The target is a 3'-5' exonuclease from Catenulispora pinisilvae, or possibly one domain of it.

Target sequence: MEIQGRHLNVVDVEATCWSGAAPPDMTSEIIEIGLTVVDVPARKRVAKHRILVRPERSTVSTFCTELTGLTQREVDTGVSFARACEILRAEHRSGSRPWTSWGDYDRKQFLRQCADTEVAYPYGEGHVNAKAVFATAHNLRRCGMDQALRTAGLPLEGRHHSGADDAWNIAALVLGLMDAGQFEV

Starting binder sequence: MELTPEEQKRELQRQVREFLERNRGSGSARRLELLVAYYKNRPNDDDLEEYVEDVESLLEQFQQ

This is the structural model for those sequences.
């Protein structure tokens, strides 16, 4: 049984993307959901999850592979987007846990893709934009995760633009903000 | 004289074009191309500050 308010879901997604405009018959779709679970009272990252998602209305371009490391063959083994949202809700309590991401892109992509595919949005109301919180806390312009890690004196663990690794690193930034009293769940 | 965020972006875009032309085919040019393309693929234009910071930071790294 989960204690209410104990855990925070830190989410980072990767999606199909192109060096230029998307082809006319394609739309950007989530292909990886990285999820790091933070135990808030304990101030630590306690789980690292990766959900591969199979795109149905786009393909993985060469550019997308260069950026994310994900290949078409790899994402073809993933679950449907509907199943991914079920996993978030059932296994990670996405409907009740607060969640955070680096910016608003992840939240907006879920909203758009849920609407487009008629899949129930898997999250509750408790989203925090960690990019905005970090910028305010440091009195700096908003920046990407890798620059924020350098500013905070934290290492980049794993590969940048890997959803799972990015979520893990974002969680480290969020923990730093929590320790400074600058991140509330 | 202080540049607006939009003027900062335009000036940086000029710097990026110049760097890419001078360094065509290099690993540094490819990294910069990927970063710029990443921001073009974002559906939300609210990330102007992030674009400026990340591109400036990468260009500074290339000066080392």
């Amino acid at each position: 049984m989960e204690i209410q308010g104990r855990h925070l879901n830190v989410v980072d997604v990767e999606a199909t993307c192109w060096s230029g405009a998307a082809p006319p018959d394609m739309t950007s779709e989530i292909i990886e959901i990285g999820l790091t679970v933070v135990d808030v009272p304990a101030r630590k990252r306690v789980a690292k999850h990766r959900i591969l998602v199979r795109p149905e209305r786009s393909t993985v371009s060469t550019f997308c592979t260069e950026l994310t490391g994900l290949t078409q063959r790899e994402v073809d083994t993933g679950v449907s987007f509907a199943r991914a949202c079920e996993i978030l809700r059932a296994e990670h309590r996405s409907g009740s846990r607060p969640w955070t991401s680096w910016g608003d892109y992840d939240r907006k992509q879920f909203l758009r893709q849920c609407a487009d595919t008629e899949v129930a949005y898997p999250y509750g109301e408790g989203h925090v934009n960690a990019k905005a919180v970090f910028a305010t806390a440091h009195n700096l312009r908003r920046c990407g995760m890798d620059q924020a890690l350098r500013t905070a004196g934290l290492p980049l663990e794993g590969r940048h633009h890997s959803g799972a690794d990015d979520a893990w690193n974002i969680a480290a930034l969020v923990l730093g903000l929590m320790d400074a009293g600058q991140f509330e769940v | 004289m202080e540049l607006t965020p939009e003027e900062q972006k335009r000036e940086l875009q000029r710097q990026v074009r110049e760097f890419l032309e001078r360094n065509r085919g290099s690993g540094s040019a490819r990294r910069l191309e990927l970063l710029v393309a990443y921001y073009k693929n974002r559906p939300n234009d609210d990330d102007l500050e992030e674009y400026v910071e990340d591109v400036e930071s990468l260009l500074e790294q290339f000066q080392q």

Every structure and binding outcome here comes from computation, not from experiment.

## Round 1: E50→D and S57→N

Problem. The starting binder has no reliable pose, so no contacts can be assigned to E50 or S57 in its third helix. What do E50→D and S57→N do together?

Solution. Predicted binding is weaker, and the starting design remains the incumbent. The variant also lacks a dependable pose, leaving no contacts to explain the result.

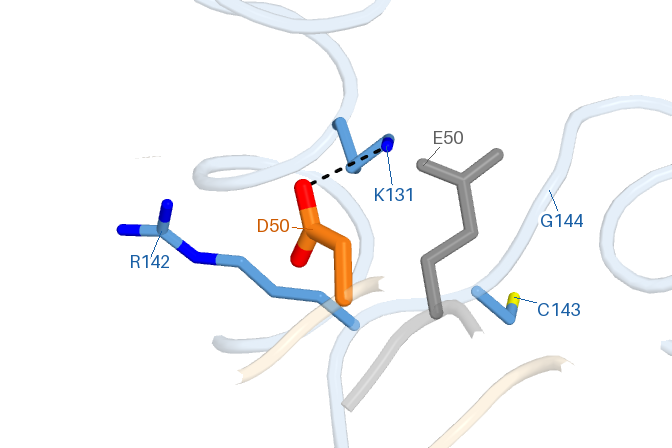
E50→D with target K131, R142, C143 and G144; in the close-ups, old side chains are gray, new ones orange and target residues blue. In every panel, a dashed line is a polar contact in that particular model; the description keeps to bonds found in a majority of the models.

## Round 2: S57→N

Problem. Binder S57 still has no known partner. How does S57→N, which trades a hydroxyl for a larger amide, fare alone?

Solution. It comes out behind in the prediction and is dropped. The placement remains too uncertain to say why.

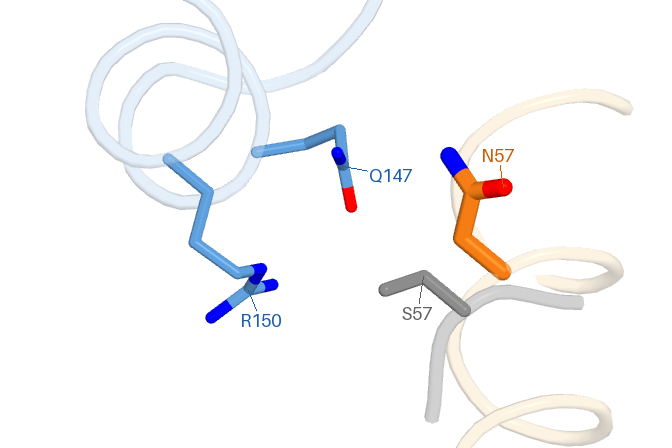
S57→N with target Q147 and R150.

## Round 3: E50→D

Problem. E50→D keeps the binder's negative charge but shortens its reach by one carbon. With E50's partners unknown, is this useful alone?

Solution. The change is computed to be unfavorable, again without a trustworthy pose. Neither half of the first pair helps the starting design, which stays.

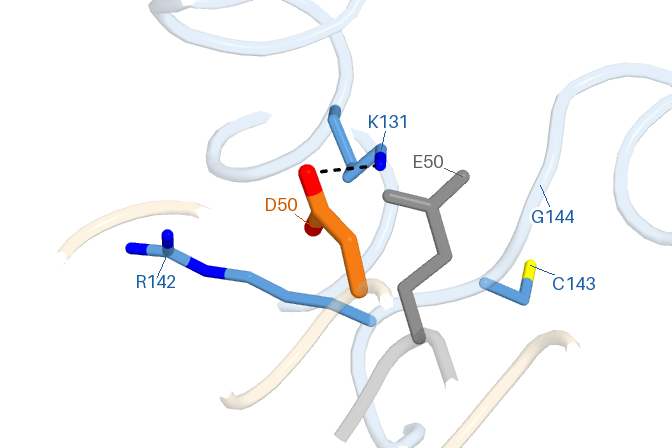
E50→D with target K131, R142, C143 and G144.

## Round 4: L35→E

Problem. L35, in the binder's second helix, likewise has no assignable contacts. What happens when L35→E replaces a hydrophobic side chain with an acid?

Solution. Predicted binding is far stronger, and the variant becomes the incumbent. A well-defined pose appears, with E35 resting against H161 in a target loop and hydrogen bonding to it. Leucine's side chain cannot make that bond, which plausibly helps fix the binder in place.

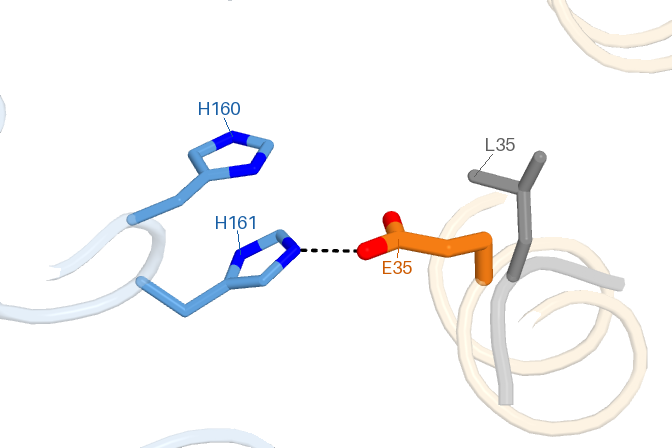
L35→E with target H160 and H161.

## Round 5: A37→G, S57→N and Q61→Y

Problem. In the binder's second helix, A37 packs against target F63. In its third, S57 grazes target C143 and Q147, while Q61 hydrogen bonds to target Q147 and R150 and leans on the latter. How do A37→G, S57→N and Q61→Y fare together?

Solution. The trio comes out ahead in the prediction and is kept. N57 hydrogen bonds to target R141 and the backbone of R142, and lies against Q147. Y61 retains the packing on R150 without the hydrogen bonds, and G37 only brushes F63. Nearby, binder N41 gains contact with target C17 but loses its bond to the S19 backbone, and binder E53 loses its bond to the R142 backbone.

Asparagine, unhelpful earlier, may benefit from a settled pose, but no single change can take the credit.

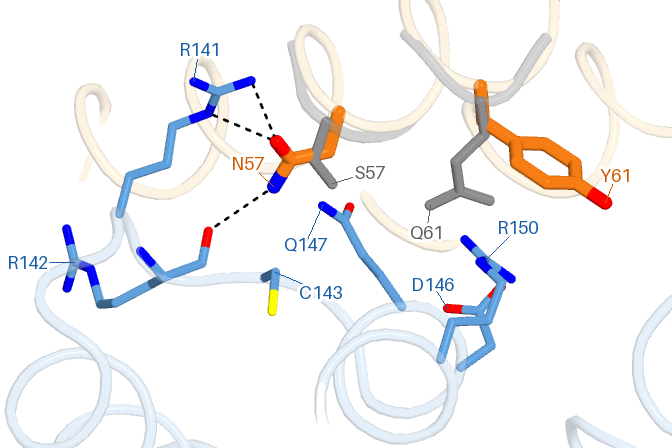
S57→N and Q61→Y with target R141, R142, C143, Q147 and R150.

## Round 6: Y38→E and P43→S

Problem. Binder Y38, in the second helix, sits against target L67 and H161. P43, in the following loop, sits against target Y105. What follows from Y38→E and P43→S?

Solution. The variant is far less likely to bind, by the model, and is discarded. It has no reliable pose. Putting a charge beside L67 in place of an aromatic ring is a plausible cause, though the two changes are not separated.

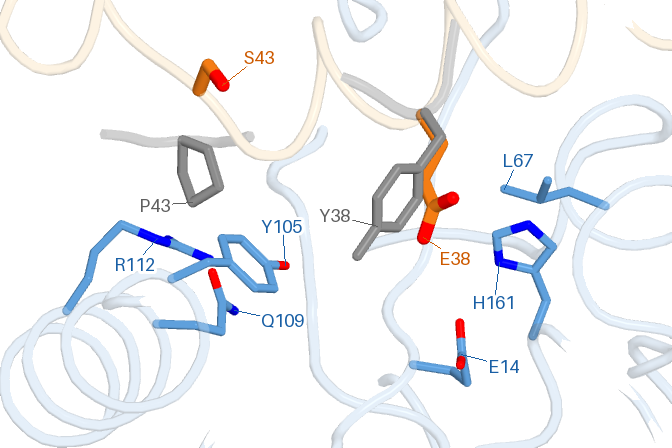
Y38→E and P43→S with target residues including L67, Y105 and H161.

## Round 7: D54→T

Problem. D54, in the binder's third helix, forms a salt bridge with target K131. How does the neutral, branched side chain of D54→T do here?

Solution. Predicted binding is much weaker, so the incumbent stands. The pose becomes uncertain. Threonine cannot form a salt bridge, and this version of the binder apparently has nothing to compensate.

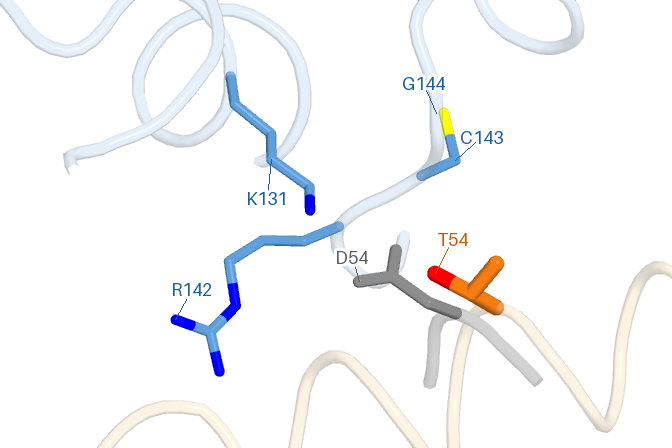
D54→T, with the variant laid onto the earlier design's pose, beside target K131, R142, C143 and G144.

## Round 8: E50→D

Problem. In the current pose, binder E50 lies against target K131 and R142 and forms salt bridges with both. What does E50→D do in this setting?

Solution. It is computed to be highly unfavorable and is dropped. D50 keeps only the bridge to R142, while binder D47 and E53 lose their bridges to that arginine. In this arrangement, glutamate's extra length seems necessary to span both basic residues and support the surrounding network.

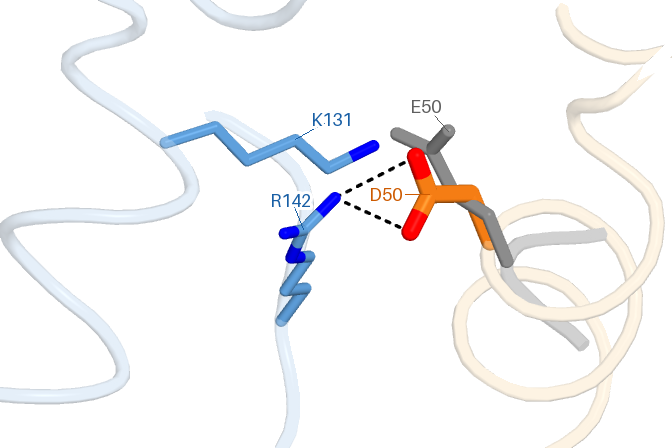
E50→D with target K131 and R142.

## Round 9: N57→Q

Problem. Binder N57 hydrogen bonds to target R141 and the R142 backbone, and rests on Q147. What is the effect of lengthening its amide with N57→Q?

Solution. The variant falls behind in the prediction, and N57 stays. Q57 keeps the backbone bond and packs against target R141 and C143, but loses the bond to R141 and the packing on Q147. Binder N41 gains contact with target W18. The shorter amide probably fits this loop's hydrogen bonding geometry better.

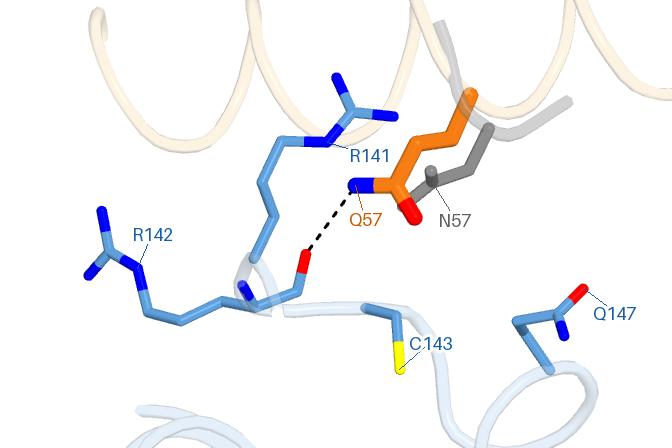
N57→Q with target R141, R142, C143 and Q147.

## Round 10: N44→D and E56→Q

Problem. Binder N44, in the loop, only skims target R112, and E56, in the third helix, only skims target R141. What comes of moving a negative charge with N44→D and E56→Q?

Solution. The pair is computed to be favorable, and both changes carry forward. Q56 settles against R141, and binder E53 regains its hydrogen bond to the backbone of target R142. D44 has no steady partner. A closer fit along the target loop may explain the gain, although neither change is tested alone.

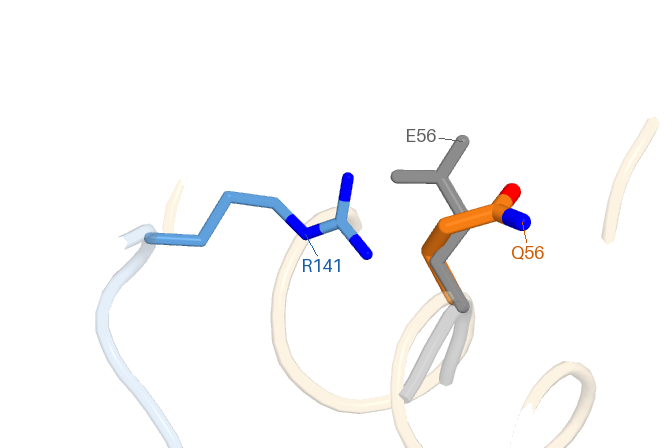
E56→Q with target R141.

## Round 11: R42→K and E53→D

Problem. R42, ending the binder's second helix, packs against target Y105. E53, in the third, lies along target R141 and R142, engaging R142 through a salt bridge and a hydrogen bond to its backbone. How do the charge-preserving changes R42→K and E53→D fare?

Solution. The model makes this variant less likely to bind, and the incumbent holds. K42 still meets Y105 but puts its positive charge near target K131. D53 keeps the packing and salt bridge but loses the backbone bond, and binder P43 leaves Y105. Repulsion, shorter reach or both could be responsible.

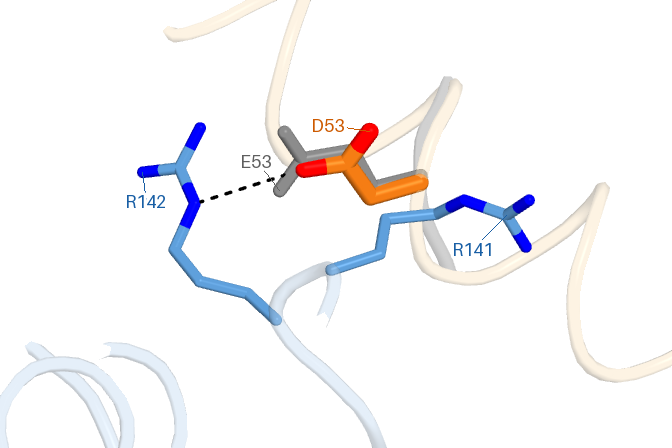
E53→D with target R141 and R142.

## Round 12: P43→D and E53→Q

Problem. Binder P43 rests on target Y105, and E53 has its packing, salt bridge and backbone bond at target R141 and R142. What do P43→D and E53→Q do?

Solution. Predicted binding is essentially unchanged, and the incumbent stays. D43 finds no lasting partner. Q53 keeps the packing on R141 and the backbone bond but cannot form the salt bridge. Binder D46 loses its bridge to target K108 and E50 its packing on R142, while binder R42 gains a hydrogen bond to the backbone of target V13. Gains and losses may roughly cancel.

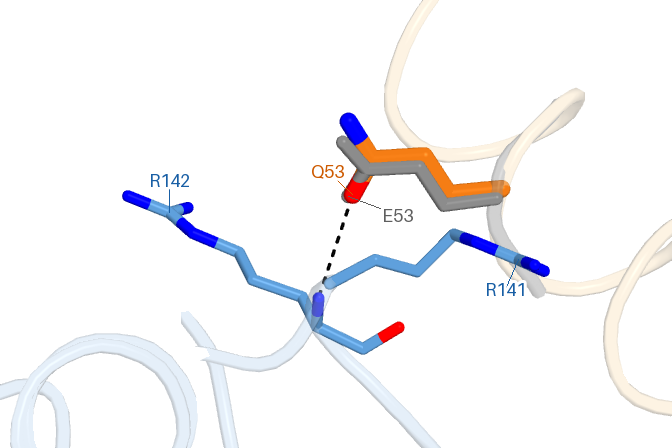
E53→Q with target R141 and R142.

## Round 13: V52→I, E53→Q and D54→T

Problem. In the binder's third helix, V52 has no steady target contact, E53 engages target R141 and R142, and D54 pairs with target K131. What results from V52→I, E53→Q and D54→T?

Solution. The variant lands far behind in the prediction and is discarded. The pose shifts, leaving Q53 and T54 without stable partners and I52 just grazing R141. Binder E35 loses its packing on target H161, D46 its bridge to target K108, and N57 its bond to R141. Removing neighboring acids together may leave this basic patch too weakly held, though I52 could also contribute.

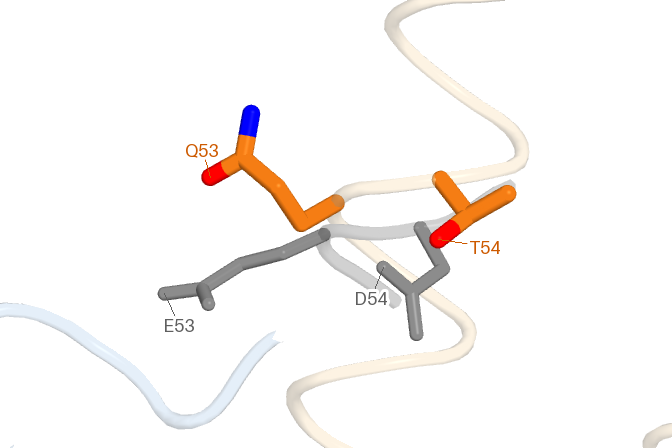
E53→Q and D54→T, with the old binder laid onto the new pose and no target residue close enough to draw.

## Round 14: E35→S, G37→F and R42→F

Problem. Along the binder's second helix, E35 bonds to and rests on target H161, G37 brushes target F63, and R42 lies against target Y105. How do E35→S, G37→F and R42→F fare?

Solution. The set is computed to be strongly unfavorable and is dropped. No dependable pose remains. Losing E35 is a natural suspect given round 4, but either bulky phenylalanine might also disturb the fit.

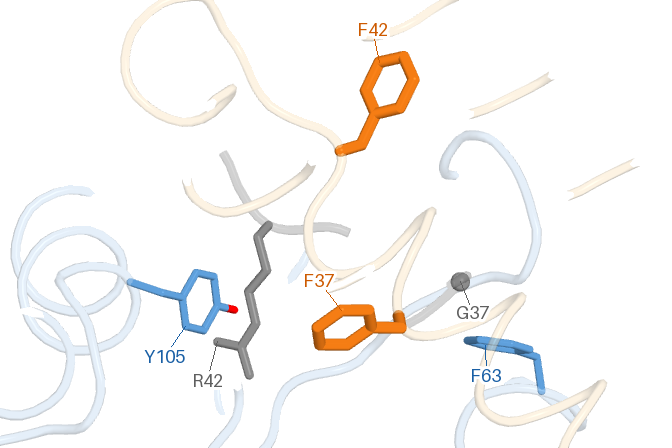
G37→F and R42→F, with the variant laid onto the earlier design's pose, beside target F63 and Y105.

## Round 15: P43→L and D54→T

Problem. Binder P43 still packs against target Y105, and D54 still forms its salt bridge with target K131. What happens with P43→L and D54→T together?

Solution. Predicted binding is stronger, and this becomes the incumbent. The new side chains do little directly: L43 has no steady contact, and T54 only grazes target R142. Binder R42, however, gains a salt bridge with target E14 and a hydrogen bond to the V13 backbone. Binder D46 loses its bridge to target K108, and E50 and E53 lose some packing.

The V13 bond also appeared when proline was replaced in round 12, so a freer loop may let R42 reach this target strand. That could offset the missing D54 bridge, unlike in rounds 7 and 13, but P43→L is never tested alone.

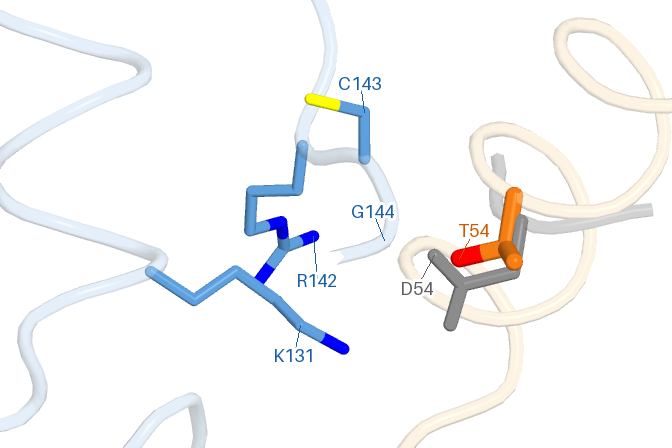
D54→T with target K131, R142, C143 and G144.

## Round 16: E50→D

Problem. Binder E50 now forms salt bridges with target K131 and R142 and packs against R142, with T54 one helical turn away. What does E50→D do here?

Solution. This time it comes out ahead in the prediction and is kept. D50 packs against both basic residues and bridges to K131 alone. Binder T54 gains a hydrogen bond to K131, E53 packs against R142 again, and D44 pairs with target K108.

In round 8, D54 already claimed K131. With that acid gone, the shorter D50 may be free to share the lysine with T54, though the binder also differs at positions 43, 44 and 56.

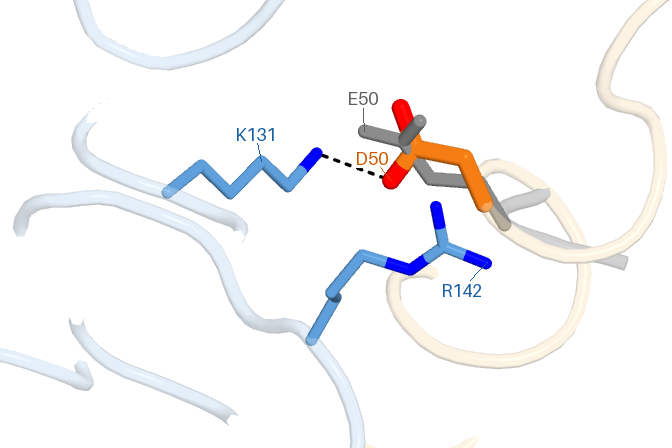
E50→D with target K131 and R142.

## Round 17: R42→K and E49→P

Problem. Binder R42 engages target E14, Y105 and the V13 backbone, while E49, early in the third helix, makes only slight contact with target R142. What do R42→K and E49→P do?

Solution. This variant is less likely to bind, by the model, and is not kept. K42 retains only the packing on Y105, and P49 still just skims R142. Binder D44 loses its bridge to target K108, and T54 its packing on target K131. Lysine probably cannot reproduce the spread of bonds from arginine's broad guanidinium group, though proline may also strain the helix.

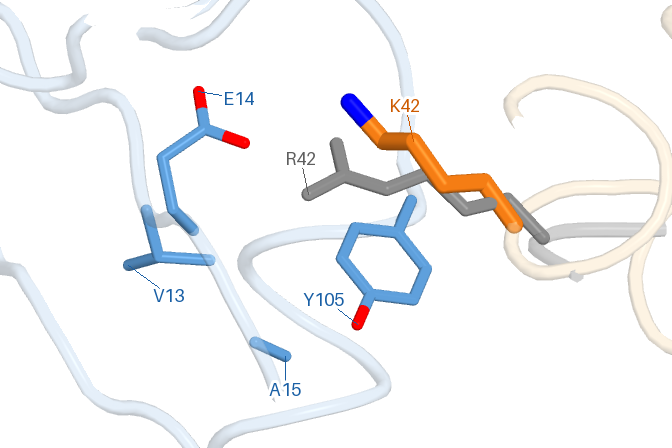
R42→K with target V13, E14, A15 and Y105.

## The final design

The best design is the incumbent from round 16, with a well-defined modelled interface and far stronger predicted binding than the start. It carries L35→E, A37→G, P43→L, N44→D, E50→D, D54→T, E56→Q, S57→N and Q61→Y.

Final binder sequence: MELTPEEQKRELQRQVREFLERNRGSGSARRLELEVGYYKNRLDDDDLEDYVETVQNLLEYFQQ

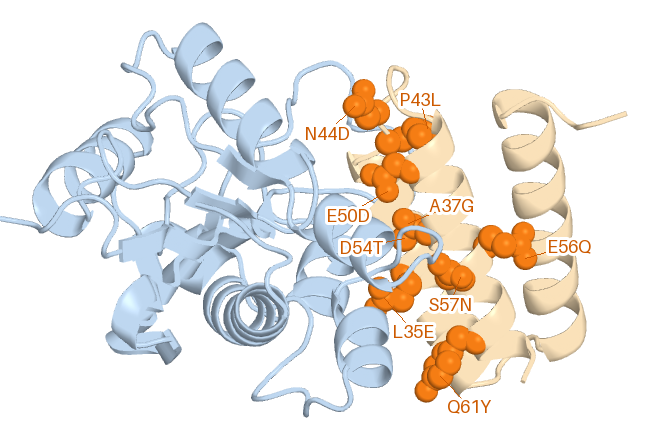
The whole final complex, with the target pale blue, the binder pale orange and side chains that differ from the start as orange spheres.

## What this target wants

On the binder's second helix, the predictions favor glutamate at 35 for target H161, the clearest single gain, and arginine at 42 for target V13, E14 and Y105. Hydrophobic L34 and aromatic Y38 cover target F63, L67 and H161. Binder R30 pairs with target E66, and N41 meets target C17 and W18, though positions 30, 34 and 41 were never varied.

On the binder's loop and third helix, they favor acids and amides facing the target's basic residues. Binder D44 pairs with K108, D50 with K131, D47 and E53 with R142, and E60 with R141. The short amide of binder N57 bonds to the target's R141–R142 stretch, with binder Q56 against R141 and Y61 against R150.

Binder positions 50 and 54 are best chosen together: E50 suits D54, whereas D50 is favored beside T54 in the design carrying L43. The predictions argue against glutamine at 57 and against dropping the acid at 54 without compensation. With less certainty, because these changes came in groups, they also disfavor lysine at 42, losing E35 or Y38, and neutralizing 53 and 54 at once.